Nanobody variants against a scabies mite protein

The target is hydroxysteroid dehydrogenase-like protein 2 from Sarcoptes scabiei, possibly a single domain of it: MSSKANQFVCKLNHRGLCSQSDATMQIFEKAKPMIDDEMKKKINGTILFQVSGRNYFFKAQEAEPLTIEKVDEAPKADVTMITEEETFLKIATGKTKPAVAFMSGKLKIRGNIELAMRAEVMFKAIQNKGDE

The starting binder is a nanobody: QVQLQESGGGLVQAGGSLRLSCAASAADFRIFFIGWYRQAPGKERAAAAAADGNGNGDAADSVKGRFTISRDNAKNTVYLQMNSLKPEDTAVYYCAAVVPGEDNEFYWGQGTQVTVSS

The two are predicted to dock like this:
């Protein structure tokens, strides 16, 4: 898959929408194929990622297909993780642990705490394969 | 509810090491994220290290590579190993615990003084 010094480059996302370098969604797109059925079963829930005010709805329910969608309205989720894009990218690349970000006030976690801890498997998968 | 008691602070020369301990009294220690915060004179309290209930954690960027957090859930204790200490590490160090969620209430220890002489 994703600059020109004097040109705006419009990158189409998986819905055909023009997206100006959505680094957060690029992380999720790389992570999606790395999340196998076993990992989905371990998560078994829904997560709302609010990254710099944008909503990314992650569904990893056992009986449903795995989905990660950018959505306009915040749906109800089992856990909501709120952060800025810089912090999200540091977590996703392993430069910051979620616990450090949370206790530094750069990550808010609301809802199902056990699900939040289980979701760490997704971050570890991203970190192990994020360069591929 | 949880009560926290720090120990291990003191005076150390630059380049030296100290190990801080935080003993917790809690019925379910594993649900808490536990961290170490420090507050130097005239500064705001800032995170130095944190770990989740499984012990997955790290030091904050400002002290990464020098400080290591570890967690012994069987003993309800969290440790902060501080190596290669510098005068700028002089502060009161606080153990803190929180259950992530809607409330996000922090429980604090009373603090232990660490003084690093040049």
């Amino acid at each position: 898959m994703s600059s020109k010094a004097n040109q705006f480059v419009c990158k189409l996302n998986h819905r055909g929408l023009c997206s100006q370098s959505d680094a957060t969604m690029q992380i999720f797109e790389k992570a999606k194929p790395m999340i196998d059925d076993e990992m989905k079963k371990k998560i078994n829930g829904t997560i709302l990622f609010q990254v710099s005010g944008r909503n990314y709805f992650f569904k990893a329910q056992e009986a449903e297909p795995l989905t990660i969608e950018k959505v306009d309205e915040a749906p109800k989720a089992d856990v909501t993780m709120i952060t800025e894009e810089e912090t999200f990218l540091k977590i996703a690349t392993g430069k910051t642990k979620p616990a450090v970000a949370f206790m530094s006030g750069k990550l808010k976690i609301r809802g199902n705490i056990e699900l939040a801890m289980r979701a760490e498997v997704m971050f570890k998968a991203i970190q192990n394969k994020g360069d591929e | 509810q949880v009560q926290l008691q720090e120990s291990g602070g003191g005076l150390v020369q630059a380049g030296g090491s100290l190990r801080l301990s935080c003993a917790a009294s809690a019925a379910d220690f594993r649900i808490f994220f536990i961290g170490w915060y420090r507050q130097a004179p005239g500064k705001e309290r800032a995170a130095a290290a944190a770990a989740d209930g499984n012990g997955n954690g790290d030091a904050a960027d400002s002290v990464k590579g020098r400080f290591t957090i570890s967690r012994d859930n069987a003993k309800n204790t969290v440790y902060l190993q501080m190596n290669s200490l510098k005068p700028e590490d002089t502060a009161v160090y606080y153990c803190a615990a929180v259950v992530p969620g809607e409330d996000n209430e922090f429980y604090w220890g009373q603090g232990t003084q660490v003084t690093v002489s040049s």

The site is mostly helical. Target residues A99, V100, F102, M103, I113 and M117 form a hydrophobic patch, bordered by charged residues including K97, E114 and E120. At the start, binder F33 and A50 rest on the patch, and framework Y37 hydrogen-bonds to the backbone of target M103.

All structures and effects here come from computation, not experiment. Every mutation is in the binder, which is numbered sequentially rather than by an antibody scheme. Each variant is made from, and compared with, the incumbent: the best design so far.

1. G35, in CDR1, grazes target M103. Would we regret ordering G35R? Prediction: probably, as binding gets much worse. The model finds no reliable pose. A long, charged side chain likely has no room so near the hydrophobic patch.

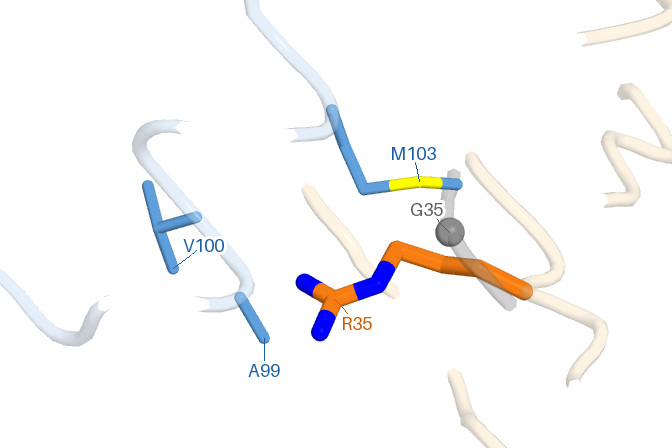
G35R is shown with target A99, V100 and M103, with the old side chain gray, the new one orange and target residues blue. Throughout, dashed lines are the polar contacts of just the one model drawn; only those that persist from model to model count as bonds in the text.

2. G53, in CDR2, lightly touches target M117. What is the net effect of G53M? Prediction: a gain in binding, making this the incumbent. The methionine has no steady target contact, but binder R30 gains a salt bridge to target E114, and binder F32 packs on target I113 and E114. Binder K64 loses its hydrogen bond to the backbone of target K95. The benefit seems indirect, perhaps because replacing glycine restricts the loop.

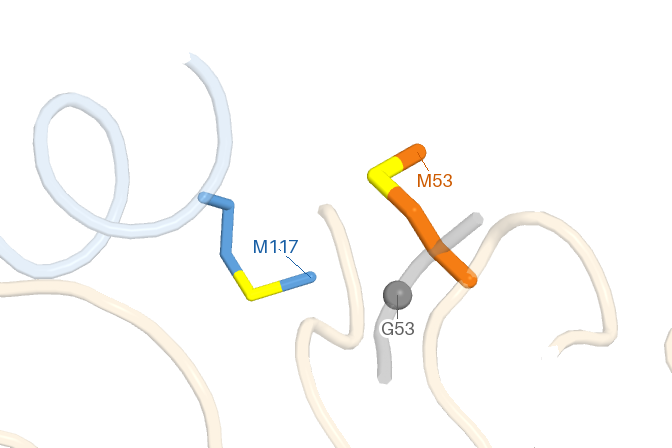
G53M is shown with target M117.

3. F33, in CDR1, now covers target A99, F102, M103, I113 and M117, while A50, in CDR2, meets target A99, V100 and M103. What happens if we go with F33Y and A50M? Prediction: binding gets much weaker. Y33 loses target M103 and I113, and M50 loses target V100. The added hydroxyl, the added bulk or both may spoil a close hydrophobic fit.

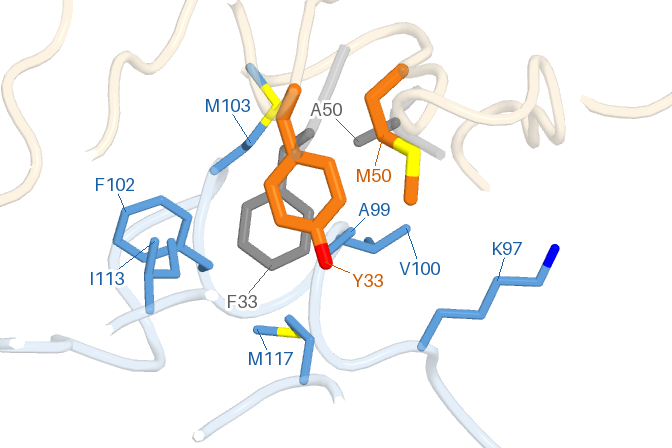
F33Y and A50M are shown with target A99, V100, F102, M103, I113 and M117.

4. F33 sits on the patch, and D58, in CDR2, brushes target K97 and V100. Is F33I with D58N an order to regret? Prediction: probably, as binding worsens. I33 keeps the phenylalanine's partners, N58 packs on target K97 and hydrogen-bonds to its backbone, and binder A47 reaches target M103. These contacts do not explain the loss, though removing a negative charge near a lysine might contribute.

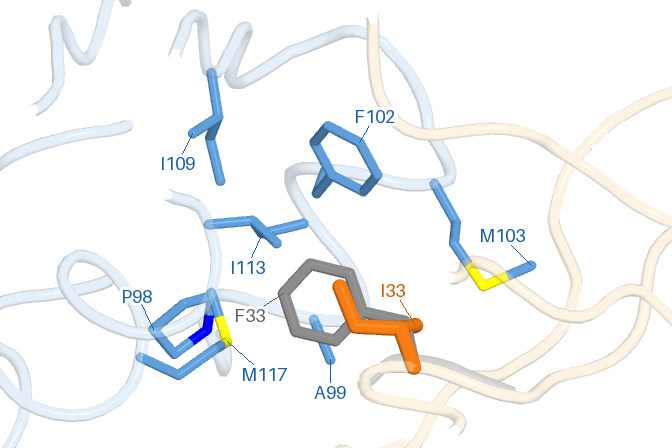
F33I is shown with target A99, F102, M103, I113 and M117.

5. F32, in CDR1, lies against target I113, E114 and M117. D58 skims target K97 and V100, and A96, in CDR3, skims target M103. What is the net effect of F32I, D58Q and A96E? Prediction: a large loss in binding. I32 loses target I113, Q58 packs on target K97 and hydrogen-bonds to target E120, and E96 finds no steady partner. The pose shifts, taking binder F33 off target A99, F102 and I113. New contacts apparently cannot make up for that displacement.

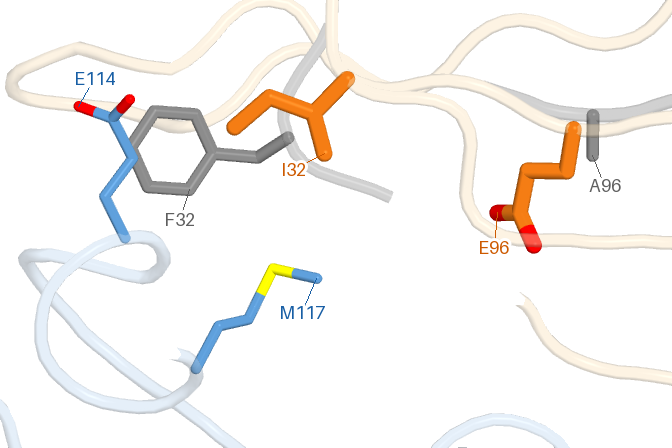
F32I and A96E are shown with target E114 and M117, the old binder overlaid on the new pose.

6. F33 spans the patch, and G57, in CDR2, just reaches target K97. What happens with F33V and G57L? Prediction: binding weakens sharply. No dependable pose emerges. Valine may be too short for the patch, or the loop may need its glycine.

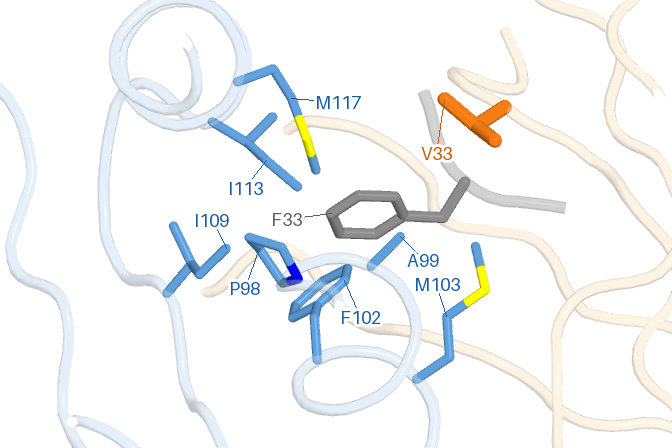
F33V is shown with target A99, F102, M103, I113 and M117.

7. G57 has only that faint contact with target K97. Would we regret G57A alone? Prediction: probably, as binding gets far worse. A57 has no steady contact, and binder A50 leaves target A99 and V100, although binder F106 gains target M103. Such a cost for one methyl group suggests that CDR2 needs a backbone shape or tight spacing that glycine allows.

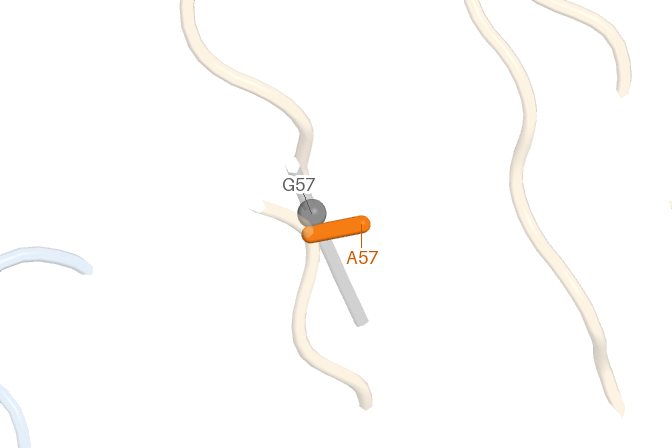
G57A is shown with the old binder overlaid on the new pose and no target residue near enough to draw.

8. F33 contacts target A99, F102, M103, I113 and M117. What is the net effect of F33H? Prediction: a large loss in binding. The model cannot place the binder with confidence. Histidine keeps a ring but is more polar, which likely suits this greasy surface poorly.

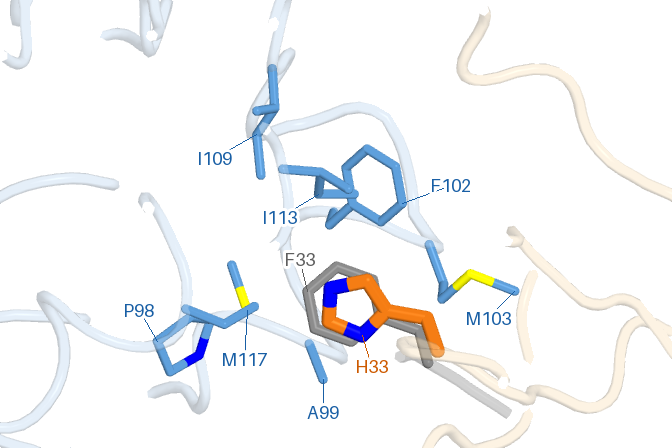
F33H is shown with target A99, F102, M103, I113 and M117.

9. F32 rests on target I113, E114 and M117, A59 in CDR2 grazes target V100, and F106 in CDR3 packs on target F102. What happens with F32L, A59L and F106W? Prediction: binding gets much weaker. There is no trustworthy pose. Enlarging positions 59 and 106 may crowd the interface, but no single mutation can be blamed.

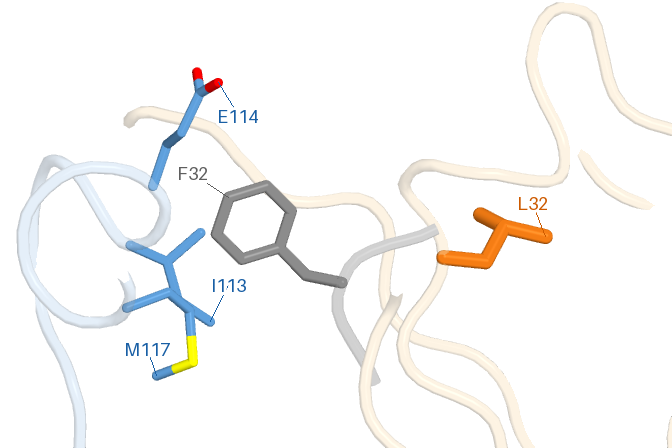
F32L is shown with target I113, E114 and M117.

10. F32 meets target I113, E114 and M117, while P100, in CDR3, only brushes target I113. Would we regret F32V with P100A? Prediction: no, binding improves, and this becomes the incumbent. V32 keeps only target I113, while A100 and binder R30 now pack on target E114. Smaller side chains or the loss of proline's rigidity may let the loops settle, though the two effects cannot be separated.

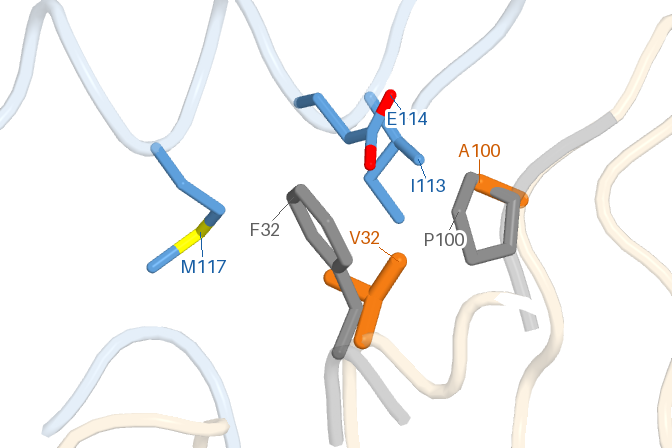
F32V and P100A are shown with target I113, E114 and M117.

11. G35 lightly touches target M103, G57 target K97, and D58 target K97 and V100. What is the net effect of G35F, G57L and D58N? Prediction: a large loss in binding. F35 packs on target M103, but L57 and N58 have no steady contacts. The pose shifts: CDR3 gains hydrogen bonds to the backbone of target G111 and I109, while binder A50 leaves target A99 and V100. This fits the earlier signs that both glycines matter.

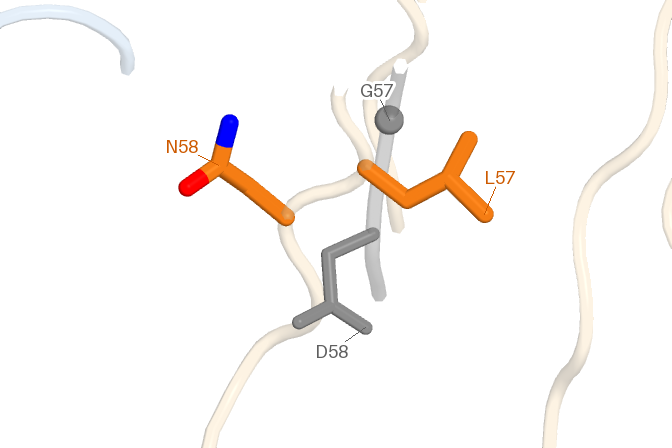
D58N and G57L are shown with the old binder overlaid on the new pose and no target residue near enough to draw.

12. N56, in CDR2, skims target A99 and K124, and A100 packs on target E114. N104, in CDR3, rests on target I113 and hydrogen-bonds to the backbone of target G111. What happens with N56F, A100R and N104H? Prediction: binding gets weaker. F56 has no steady partner, and H104 lacks the hydrogen bond. R100 forms a salt bridge with target E114, but binder R30 loses its own, so the new arginine may merely replace an existing interaction.

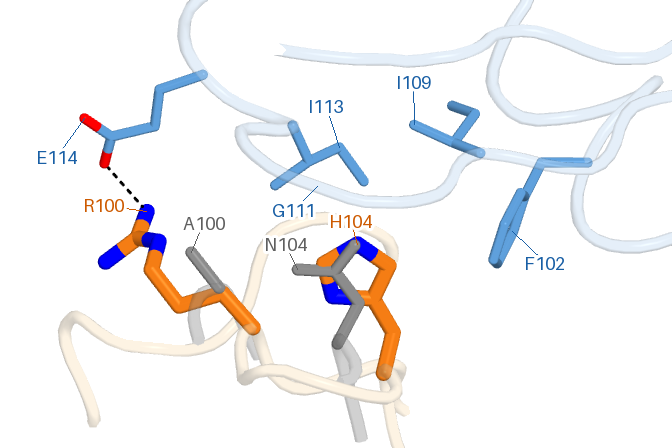
N104H and A100R are shown with target G111, I113 and E114.

13. V32 packs on target I113, I34 in CDR1 grazes target M103, and A51 in CDR2 grazes target A99. Are V32I, I34W and A51F an order to regret? Prediction: probably, as binding worsens. I32 adds target E114 and CDR2 gains contacts with target E114 and M117, but binder A100 loses target E114. W34 and F51 still hardly touch the target, so their bulk may instead strain the nanobody.

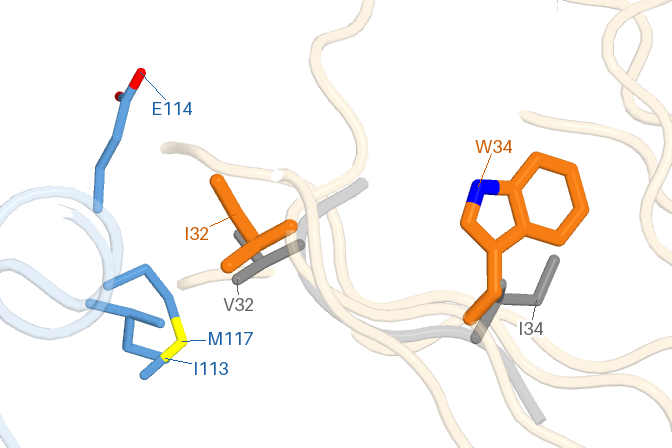
V32I and I34W are shown with target I113, E114 and M117.

14. G35 and A96 both brush target M103, and A50 sits on target A99, V100 and M103. What is the net effect of G35W, A50Y and A96L? Prediction: a large loss in binding. No reliable pose is found. The larger side chains probably fill the space that target M103 needs.

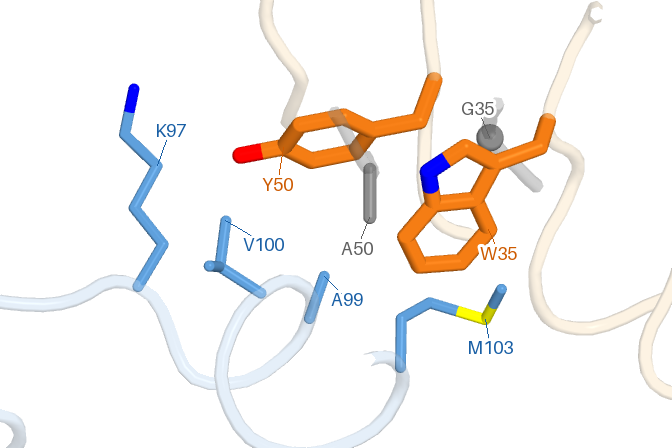
A50Y and G35W are shown with target K97, A99, V100 and M103.

15. M53 has no steady target contact. What happens with M53N? Prediction: binding is roughly unchanged, and the incumbent stays. N53 also lacks a steady partner, while binder N104 gains a hydrogen bond to the backbone of target I109. The earlier gain at position 53 therefore seems to owe more to replacing glycine than to methionine itself.

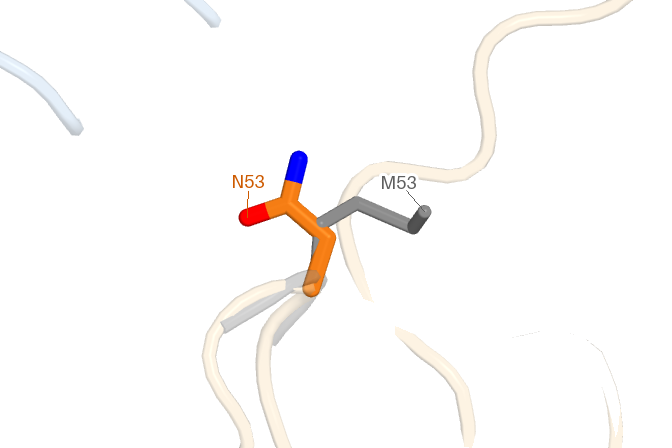
M53N is shown with no target residue near enough to draw.

16. N56 lightly touches target A99 and K124, D58 grazes target K97 and V100, and V98, in CDR3, packs on target F102. Would we regret N56I, D58S and V98F? Prediction: probably, as binding gets far worse. I56 packs on target K97, S58 remains marginal, and F98 adds target I113. Binder N104 loses its hydrogen bond to target G111, so the new ring may be displacing part of CDR3.

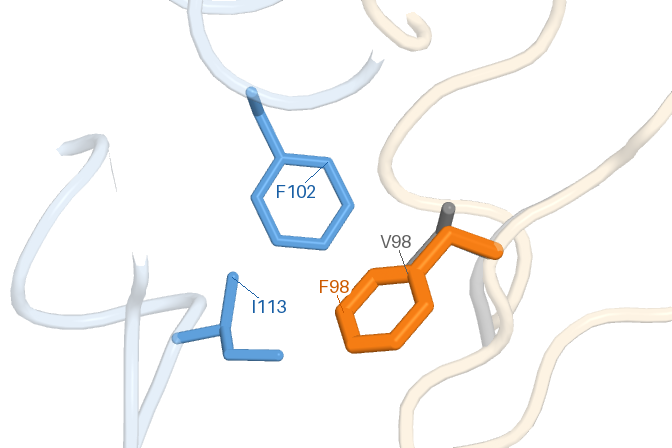
V98F is shown with target F102 and I113.

17. F33 now covers target A99, F102, I109, I113 and M117. N54, in CDR2, has no steady contact, and F106 packs on target F102. What is the net effect of F33I, N54F and F106K? Prediction: a gain in binding, giving a new incumbent. I33 trades target I109 for M103, F54 lies across target E114, M117 and R118, and K106 only brushes target M103. Binder N56 gains a hydrogen bond to target E120, and the packing on target E114 passes from binder R30 and A100 to V32 and M53. The extra surface covered by F54 is a plausible cause, but no variant isolates it.

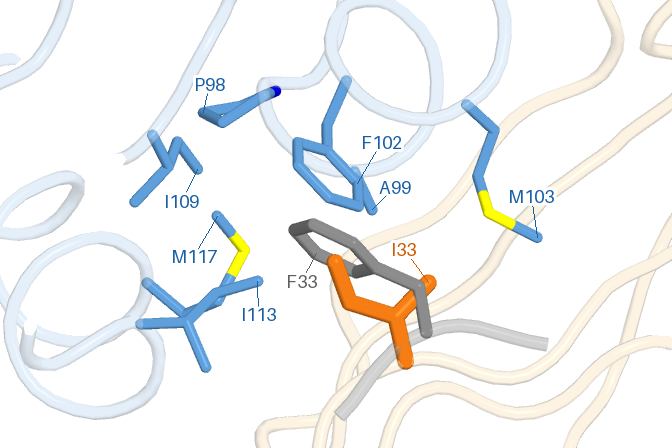
F33I is shown with target A99, F102, M103, I113 and M117.

The best design carries F32V, F33I, G53M, N54F, P100A and F106K. It has a confidently modelled interface and is predicted to bind far better than the start: QVQLQESGGGLVQAGGSLRLSCAASAADFRIVIIGWYRQAPGKERAAAAAADMFGNGDAADSVKGRFTISRDNAKNTVYLQMNSLKPEDTAVYYCAAVVAGEDNEKYWGQGTQVTVSS

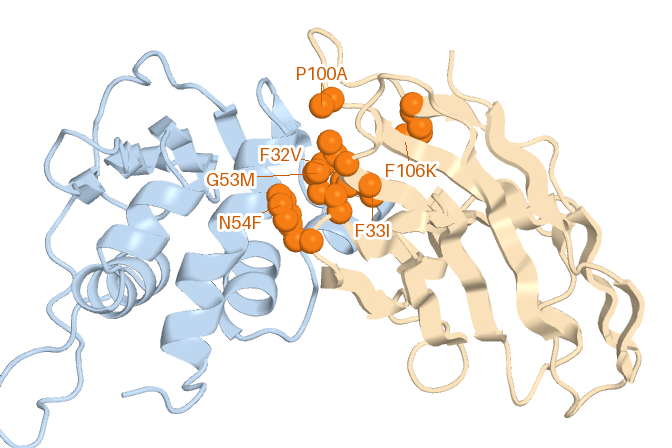
The final complex is shown with the target pale blue, the binder pale orange and the side chains that differ from the start as orange spheres.

What does this target want? The predictions favor a close hydrophobic fit over target A99, F102, M103, I113 and M117. Binder position 33 is central and suits phenylalanine or, in the final combination, isoleucine. It is supported by small nonpolar V32, A50 and V98, and by Y37 on target M103. An aromatic ring at binder position 54 extends the coverage toward target R118, while position 53 accepts methionine or asparagine.

Around the rim, the predictions favor polar partners: binder R30 for target E114, binder N56 for target E120 and K124, and binder K64 and N104 for the backbone of target K95 and G111, respectively.

They argue against replacing binder G35 or G57 and against a polar ring at position 33. Variants that enlarge A50 or A96, or replace D58, also fare worse, though always alongside other mutations. Added contacts bring no predicted benefit in the variants that pull binder position 33 or 50 off the patch.